An arginine on one of the target's strands offers a binder several things at once: a positive charge, a long side chain to lean against, and a backbone open to hydrogen bonding. The target is a Tat pathway signal sequence domain protein from Rhodobacterales, and its partner is a 68-residue minibinder with two helices joined by a loop. Every structure and binding effect described here is computed, and none has been measured.

Target sequence: MIRRLVPVFAAALLALPANAQDSAEAGDDPAAAVDDVASGALTLELNNAATLDGGACQLTYVAANTTEEDLAQASYQVAFFDGEGVVRRLLVLEFGALAPGRTRIVLFNLPEQPCEDLSRILINEVAACDLADGGTSDVCLSRLETAARGDIQFGL

Starting binder sequence: MYLSEEELVILMEILQAYLIEYPLPQDKDDDGLSKEEKEERKKIMLAVYKIYLKVLKEIVKENRKRPQ

The two are predicted to dock like this:
């Protein structure tokens, strides 16, 4: 891959076809379903942005799934804005599989783009929000929480 | 679809590389393009983005069809 690959679309190995419906019942005990209801989020944080020697902006994302949903794939259509607030790129950010409790770090390089010249990265739409058991989920938007460190805005 | 999963992944990578390499042209750019040329390139790049999204969806469908 020209830039760092997200390792994969061979995600078929991540999505076992069996018993997917049973995993949707994470809270079989109603009294113990507390984390399923109140505190679960899919958190995406732009943790760092550094301009590399070649002029690329390297973006470090931390994705954390504290929901009960077992995600085989989470990805988002994003727009990148320059320092004057003009949309310069439309891309998909791929975070991959996020099992319950998983935290994952994803690096993304934007060539010929100093980080200082980016003002905002807007999540425009969910691109994929797929369950490990097959089917789709709405948690990638309905439970999405975003954060950013530094000067680049990241979020809805 | 007559493209194999491997062919779809290759196509996805080509389209992604194109979209990363070429920012959308804007009227403010001092790049020697006329306004009409910028609009035409913008149209093409938006079409490439739509194709990219379709290819991504097809890859997901093929992965879900695998028995294991």
């Amino acid at each position: 891959m020209i830039r760092r690959l997200v390792p994969v679309f061979a995600a078929a190995l991540l999505a076992l076809p069996a018993n997917a419906q049973d995993s949707a019942e994470a809270g079989d005990d109603p009294a113990a379903a507390v984390d399923d209801v109140a505190s679960g989020a899919l958190t995406l944080e732009l943790n760092n942005a550094a301009t590399l020697d070649g002029g690329a902006c390297q973006l470090t994302y931390v994705a954390a799934n504290t929901t009960e949903e077992d995600l085989a794939q989470a990805s988002y259509q994003v727009a990148f804005f320059d320092g004057e607030g003009v949309v310069r790129r439309l891309l998909v950010l791929e975070f991959g599989a996020l099992a319950p409790g998983r935290t994952r770090i994803v690096l993304f390089n934007l060539p010929e783009q100093p980080c200082e010249d980016l003002s905002r990265i807007l999540i425009n739409e969910v691109a994929a929000c797929d369950l490990a058991d097959g089917g789709t989920s709405d948690v990638c938007l309905s439970r999405l929480e975003t954060a950013a460190r530094g000067d680049i805005q990241f979020g809805l | 679809m007559y493209l194999s999963e491997e062919e779809l992944v290759i196509l996805m990578e080509i389209l992604q590389a194109y979209l990363i390499e070429y920012p959308l042209p804007q009227d403010k750019d001092d790049d020697g393009l006329s306004k009409e040329e910028k609009e035409e390139r913008k149209k093409i790049m938006l079409a490439v983005y739509k194709i990219y999204l379709k290819v991504l969806k097809e890859i997901v469908k093929e992965n879900r069809k695998r028995p294991q």

Each variant is made from the running best and compared with it. The starting design is the first to fill that role.

Would the L19M variant be preferred over the running best for engaging the target?

Prediction: No, the running best is expected to bind far better. Leu19, in the binder's first helix, only grazes the target's Arg89, Leu90 and Leu91, yet with methionine the binder cannot be placed reliably. A longer, more flexible side chain may fit this edge of the interface poorly, but such light contacts do not explain so large a loss.

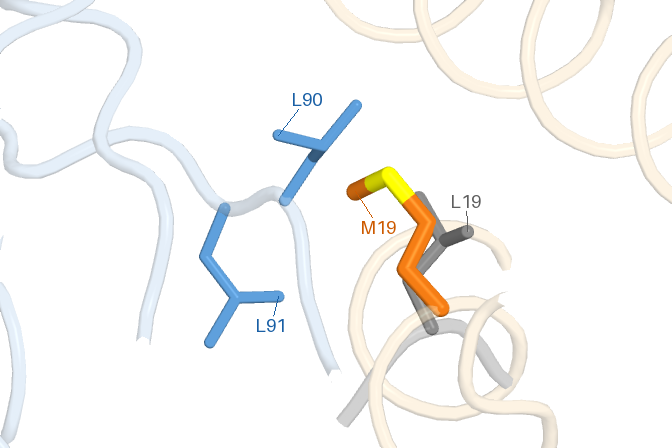
L19M beside target Leu90 and Leu91, with the old side chain in gray, the new one in orange and the target's residues in blue. Throughout, dashed lines are the polar contacts of just the one model drawn; only those that persist from model to model count as bonds in the text.

True or false: L24D makes the design a weaker predicted binder of the target.

Prediction: True, it becomes much weaker. The binder's loop residue Leu24 rests against target Arg88, and their backbones are hydrogen bonded. Aspartate might seem a natural partner for arginine, but the variant has no dependable binding position. Leucine's nonpolar bulk probably helps hold the loop where the backbones can pair.

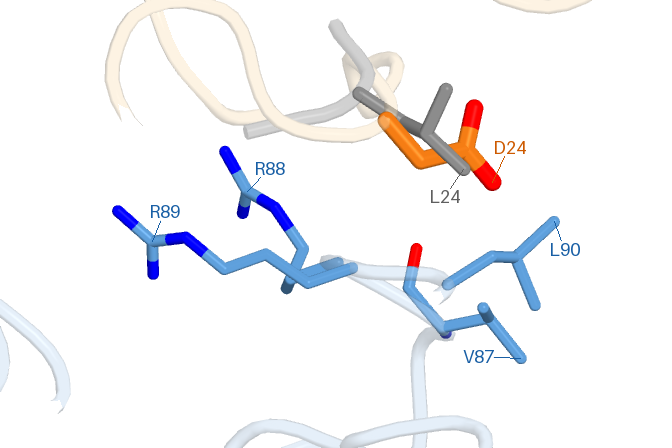
L24D, superimposed on the earlier design's pose, with target Val87, Arg88, Arg89 and Leu90.

Is any binding benefit expected from D29A?

Prediction: None, and it is a serious liability. Asp29, also in the binder's loop, forms a salt bridge with target Arg88. Alanine has no charge to offer, and the modelled complex becomes uncertain, which suggests that this charge pair helps fasten the loop to the target.

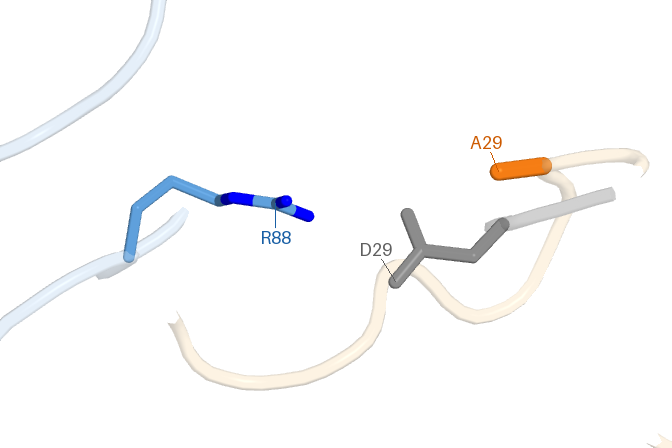
D29A in the binder's loop, next to target Arg88.

For the I20F variant, in which direction does computed binding move, if at all?

Prediction: Downward, and steeply. Ile20 in the binder's first helix nestles against target Leu91, Phe108 and Pro111, while its backbone hydrogen bonds to target Arg89. Phenylalanine is also hydrophobic, but no convincing arrangement emerges with it. The patch may suit a compact, branched side chain better than a broad, rigid ring.

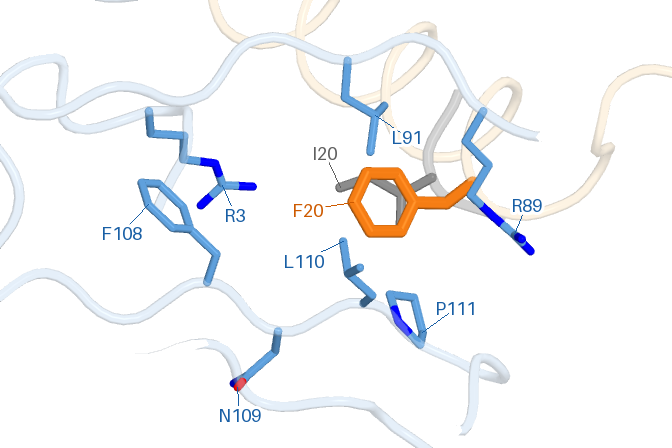
I20F among target residues including Arg89, Leu91, Phe108 and Pro111.

Does P23V reduce how well the binder is predicted to hold onto the target?

Prediction: Yes, the hold is greatly reduced. Binder Pro23 lies against target Arg89, just past the end of the first helix. With valine, the binder's position is left in doubt. Proline's ring restricts the backbone in a way valine cannot, so it may set the loop's course along the target strand.

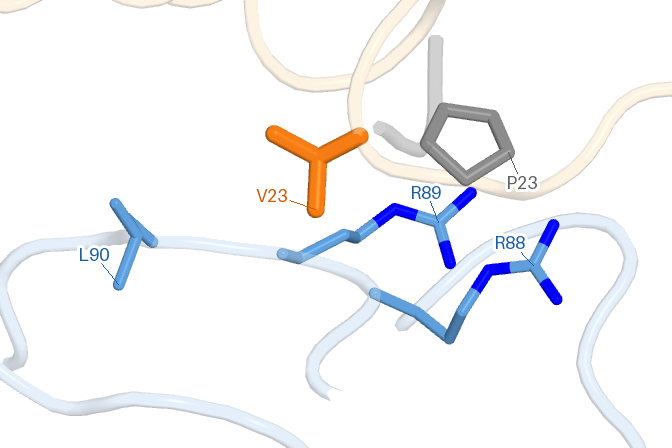
P23V, overlaid on the earlier design's pose, with target Arg88, Arg89 and Leu90.

Would the I20Q variant be favored over the running best as a partner for the target?

Prediction: No, the running best has far better modelled binding. Glutamine brings a polar amide to the spot where binder Ile20 meets target Leu91, Phe108 and Pro111, and no trustworthy complex results. Taken with the phenylalanine variant, this suggests that the patch needs both nonpolar character and a particular shape.

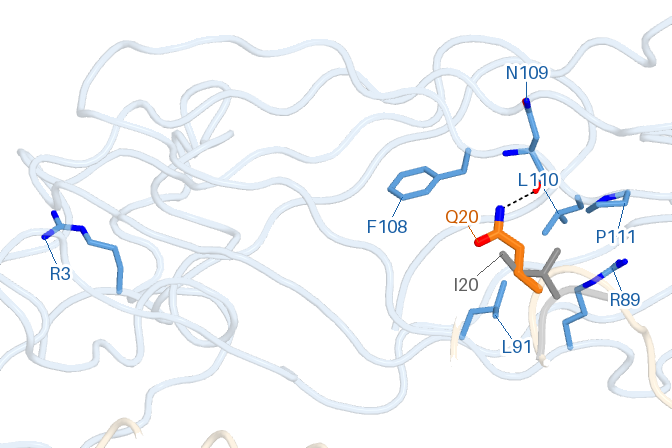
I20Q with nearby target residues including Arg89, Leu91, Phe108 and Pro111.

True or false: R64Y weakens predicted binding to the target.

Prediction: True, and by a wide margin. Arg64, late in the binder's second helix, makes a salt bridge with target Asp130. Tyrosine can donate a hydrogen bond but lacks the positive charge, and the variant finds no clear place on the target. The charge pair plausibly secures this end of the helix.

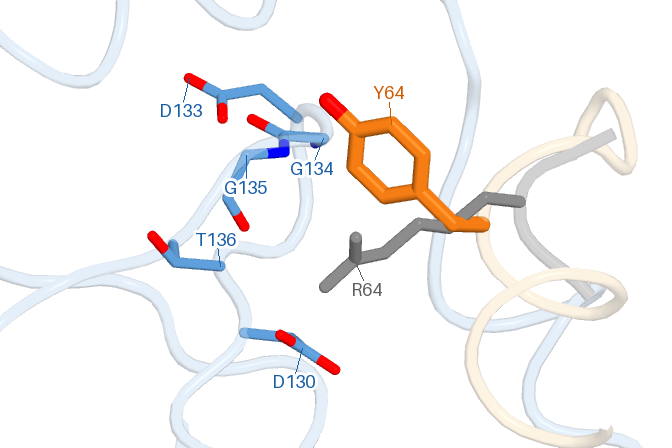
R64Y, placed on the earlier design's pose, near target Asp130, Asp133, Gly134, Gly135 and Thr136.

Does E21A bring any computed binding benefit?

Prediction: No benefit and no harm to speak of. Glu21 in the binder's first helix brushes target Arg89 and Pro111, and alanine keeps only the faint contact with Arg89. The glutamate side chain appears to contribute little. The mutation is not carried forward, so the starting design remains the running best.

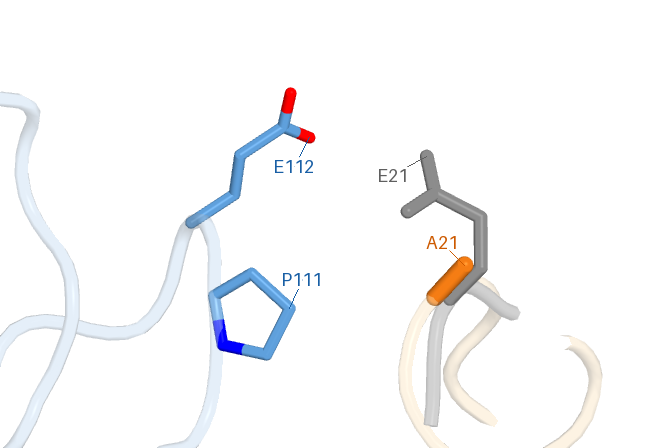
E21A alongside target Pro111 and Glu112.

For the P67A variant, what is the direction of any change in modelled binding?

Prediction: Upward, as binding improves. Pro67, at the end of the binder's second helix, has no consistent contact with the target, whereas alanine lightly meets the target loop at Ala132, Asp133 and Gly134. Those contacts are slight, so the gain may owe more to alanine allowing a regular final helical turn. P67A is carried forward in the new running best.

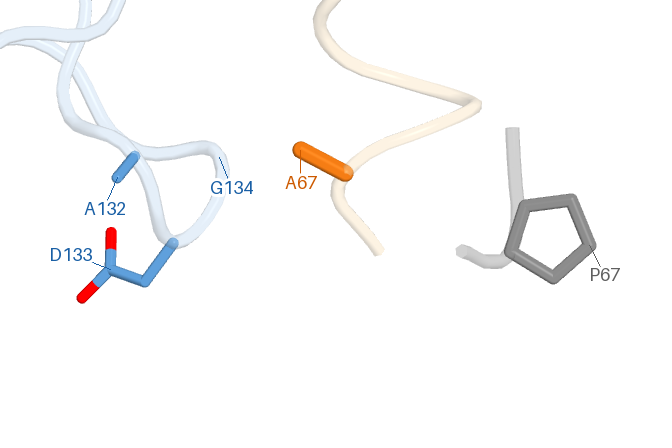
P67A, with the old binder superimposed on the new pose, near target Ala132, Asp133 and Gly134.

Does P23D loosen the binder's expected hold on the target?

Prediction: Yes, the hold is much looser. In the running best, binder Pro23 sits against both Arg88 and Arg89 of the target. Aspartate could in principle pair with either, yet the complex cannot be modelled with confidence. As with valine, the likely cost is losing proline's shape and backbone restraint, which a complementary charge does not seem to repay.

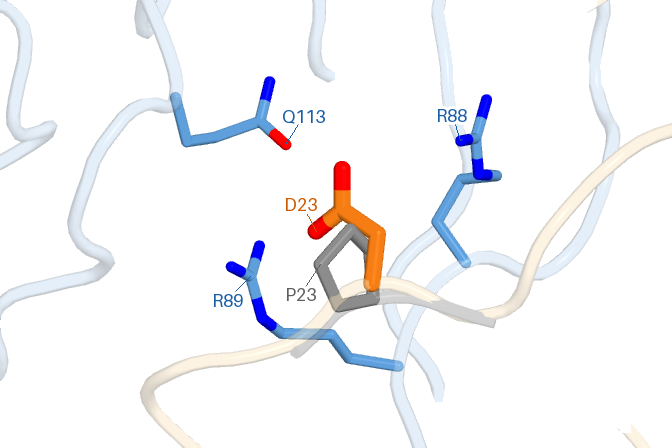
P23D, overlaid on the earlier design's pose, with target Arg88, Arg89 and Gln113.

Would the Y49N variant be chosen over the running best for engaging the target?

Prediction: No, the running best is computed to bind far better. Tyr49 in the binder's second helix leans on target Leu90 and Leu91, and the asparagine variant has no reliable placement. A short polar amide may be unwelcome beside these leucines, and asparagine's modest tendency to form helices could add to the cost.

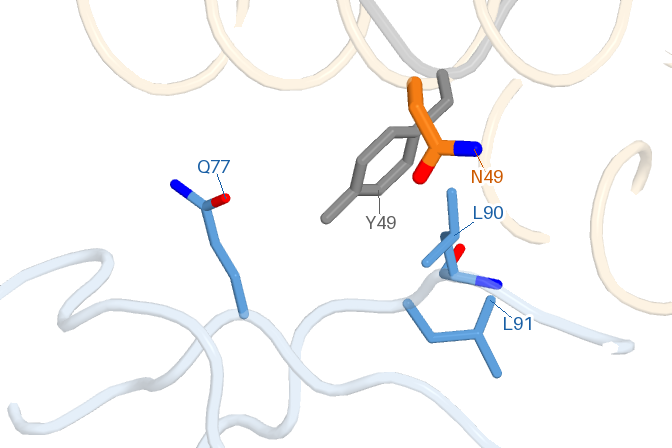
Y49N, set onto the earlier design's pose, beside target Gln77, Leu90 and Leu91.

True or false: Q26Y leaves the design a weaker binder in the models.

Prediction: True, it is far weaker. Gln26 in the binder's loop lies against target Val86 and Arg88. With tyrosine there, how the two proteins meet becomes unclear. Its large ring may crowd the stretch where binder Leu24 and Asp29 engage the same arginine.

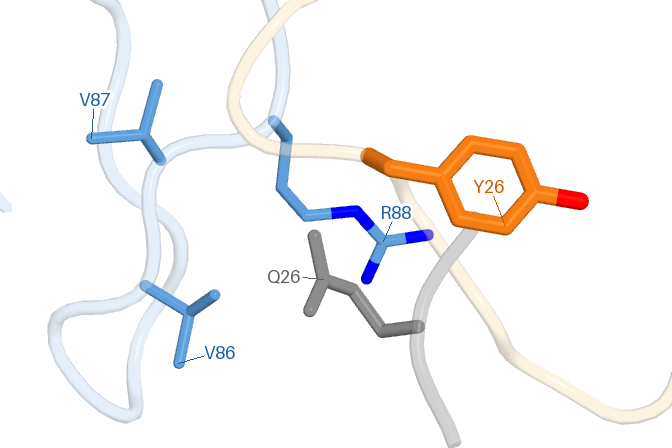
Q26Y, superimposed on the earlier design's pose, with target Val86, Val87 and Arg88.

Is there any predicted binding benefit from Q26F?

Prediction: None, as it is a major liability. Binder Gln26 has defined contacts with target Val86 and Arg88, while the phenylalanine variant yields no credible complex. Since phenylalanine lacks tyrosine's hydroxyl, the trouble probably lies in the bulky, hydrophobic six-membered ring they share.

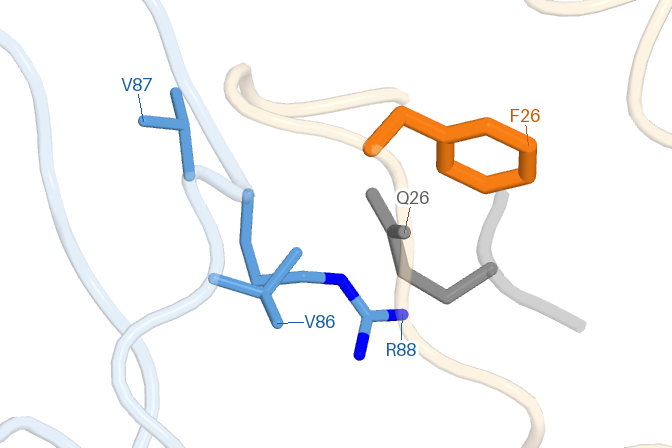
Q26F, placed on the earlier design's pose, with target Val86, Val87 and Arg88.

For the Y49A variant, which way does computed binding shift, if it shifts?

Prediction: There is no clear change in either direction. Binder Tyr49's packing against target Leu90 and Leu91 gives way to alanine's glancing contact with target Gln77 and Leu90. Elsewhere, binder Gln16 gains a hydrogen bond to the backbone of target Val92, and binder Leu53 and Leu56 reach target Ala127. In exchange, Leu56 leaves Val92, and binder Arg64 loses its salt bridge with target Asp130.

These shifts may offset one another. The ring itself seems dispensable, so asparagine's penalty more likely comes from what that residue introduces. The running best keeps Tyr49.

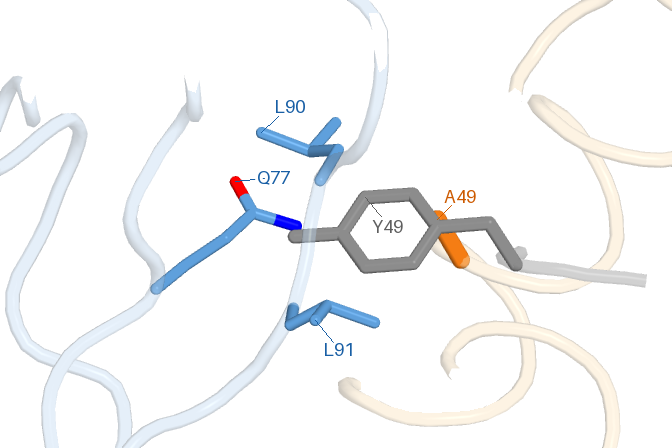
Y49A next to target Gln77, Leu90 and Leu91.

Does Q26D reduce the binder's predicted grip on the target?

Prediction: No, the grip becomes firmer. Aspartate only skims target Val86 and Arg88, where glutamine presses more closely, and the backbone of binder Glu21 gains a hydrogen bond to target Arg89. A smaller polar residue may let the loop settle more comfortably. Attraction to Arg88 could help, though no salt bridge appears from this position. Q26D joins P67A in the running best.

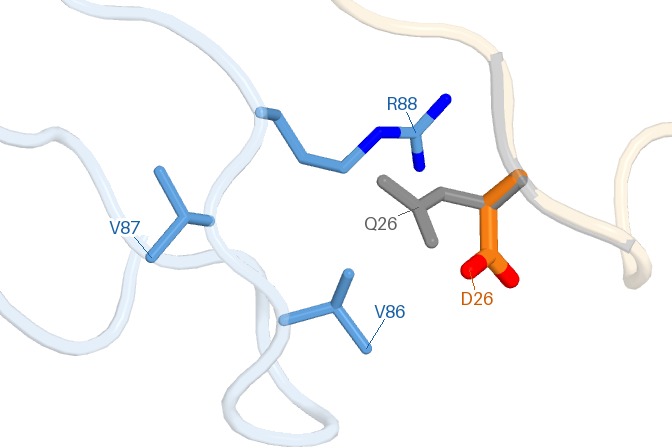
Q26D beside target Val86, Val87 and Arg88.

Would the L56E variant be preferred to the running best for binding the target?

Prediction: No, expected binding is far better for the running best. Leu56 in the binder's second helix rests on target Val92, and glutamate leaves the binder without a well-defined position. Putting a carboxylate against that nonpolar side chain is probably costly, and the target's nearby Glu94 may repel it.

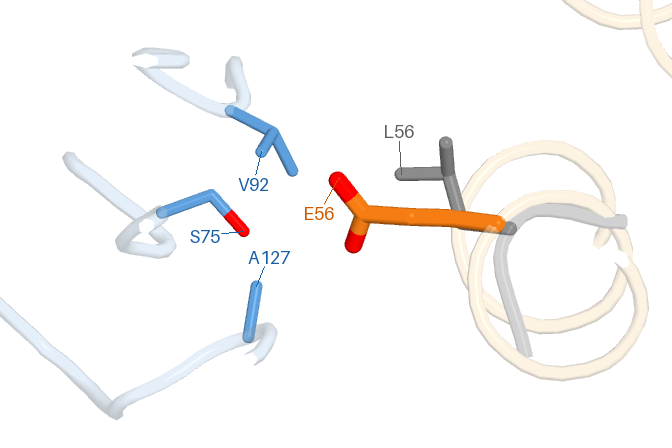
L56E, overlaid on the earlier design's pose, with target Ser75, Val92 and Ala127.

True or false: L56H lowers the design's predicted affinity for the target.

Prediction: False, it becomes a stronger binder. Histidine keeps leucine's contact with target Val92 and adds target Ala127. Along the same helix, binder Tyr52 now meets target Leu91 and hydrogen bonds to the backbone of Val92, while binder Val60 reaches target Ala128. The hydrogen bond from binder Glu21's backbone to target Arg89 is lost.

A flat, polar and usually uncharged ring may seat the helix better without glutamate's charge penalty. L56H is carried forward.

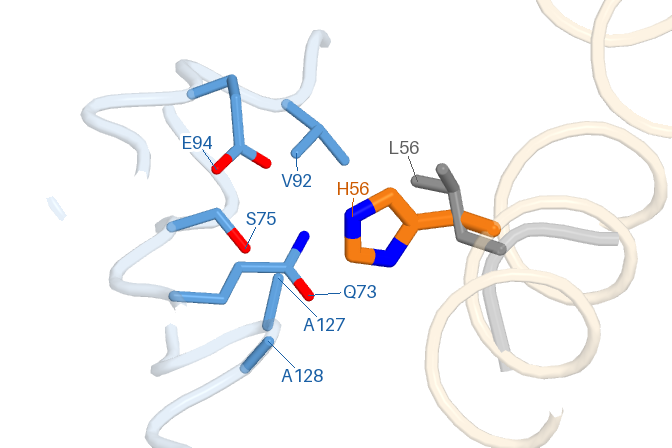
L56H among target Gln73, Ser75, Val92, Glu94, Ala127 and Ala128.

Is any binding benefit computed for D26H?

Prediction: No benefit, but no evident harm. Histidine settles against target Val86, whereas binder Asp26 makes only light contact with target Val86 and Arg88. A negative charge therefore seems unnecessary here, and a small polar ring appears acceptable, although the larger rings are tested only in a binder without L56H. The running best keeps Asp26.

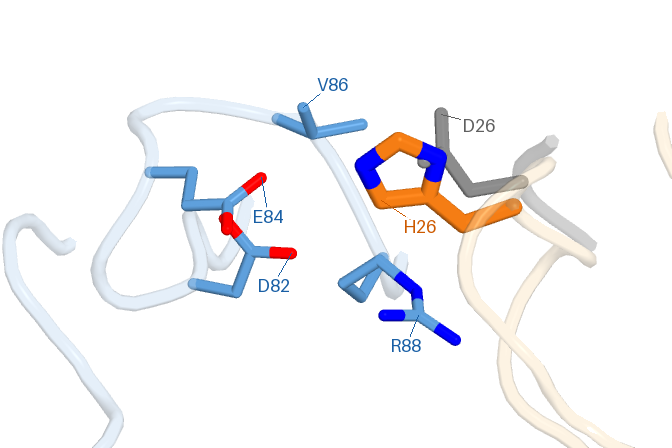
D26H near target Asp82, Glu84, Val86 and Arg88.

The best design overall is Q26D+L56H+P67A. It ranks far above the starting design in predicted binding, and its interface is modelled with confidence.

Final binder sequence: MYLSEEELVILMEILQAYLIEYPLPDDKDDDGLSKEEKEERKKIMLAVYKIYLKVHKEIVKENRKRAQ

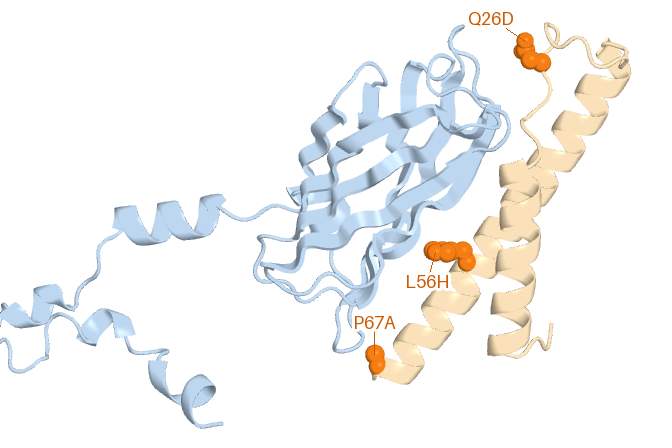
The whole final complex, with the target in pale blue, the binder in pale orange and the side chains changed by Q26D+L56H+P67A as orange spheres.

The predictions favor a binder that follows the target strand from Arg88 to Val92. Around target Arg88, they favor a loop with proline at binder position 23, leucine at 24 for packing and backbone pairing, and aspartate at 29 for the salt bridge. Position 26 does best with a compact polar residue, either aspartate or histidine. In the first helix, isoleucine at 20 suits the hydrophobic patch of target Leu91, Phe108 and Pro111, and leucine is preferred to methionine at 19 for reasons the contacts leave open.

On the binder's second helix, the favored residues are histidine at 56 against target Val92 and Ala127, arginine at 64 opposite target Asp130, and alanine in place of proline at 67. Binder Tyr52, Leu53 and Val60 extend the modelled packing, and the loop's Lys28 pairs with target Asp82 and Glu84, although no variant tests those residues. Binder positions 21 and 49 tolerate alanine without gaining from it.

The predictions argue against phenylalanine or glutamine at binder position 20, six-membered aromatic rings at 26, asparagine at 49, glutamate at 56, and the uncharged replacements tried at 29 and 64. They also disfavor trading binder Pro23 or Leu24 for aspartate: even beside the target's arginines, shape and packing at these positions appear to matter more than an opposite charge.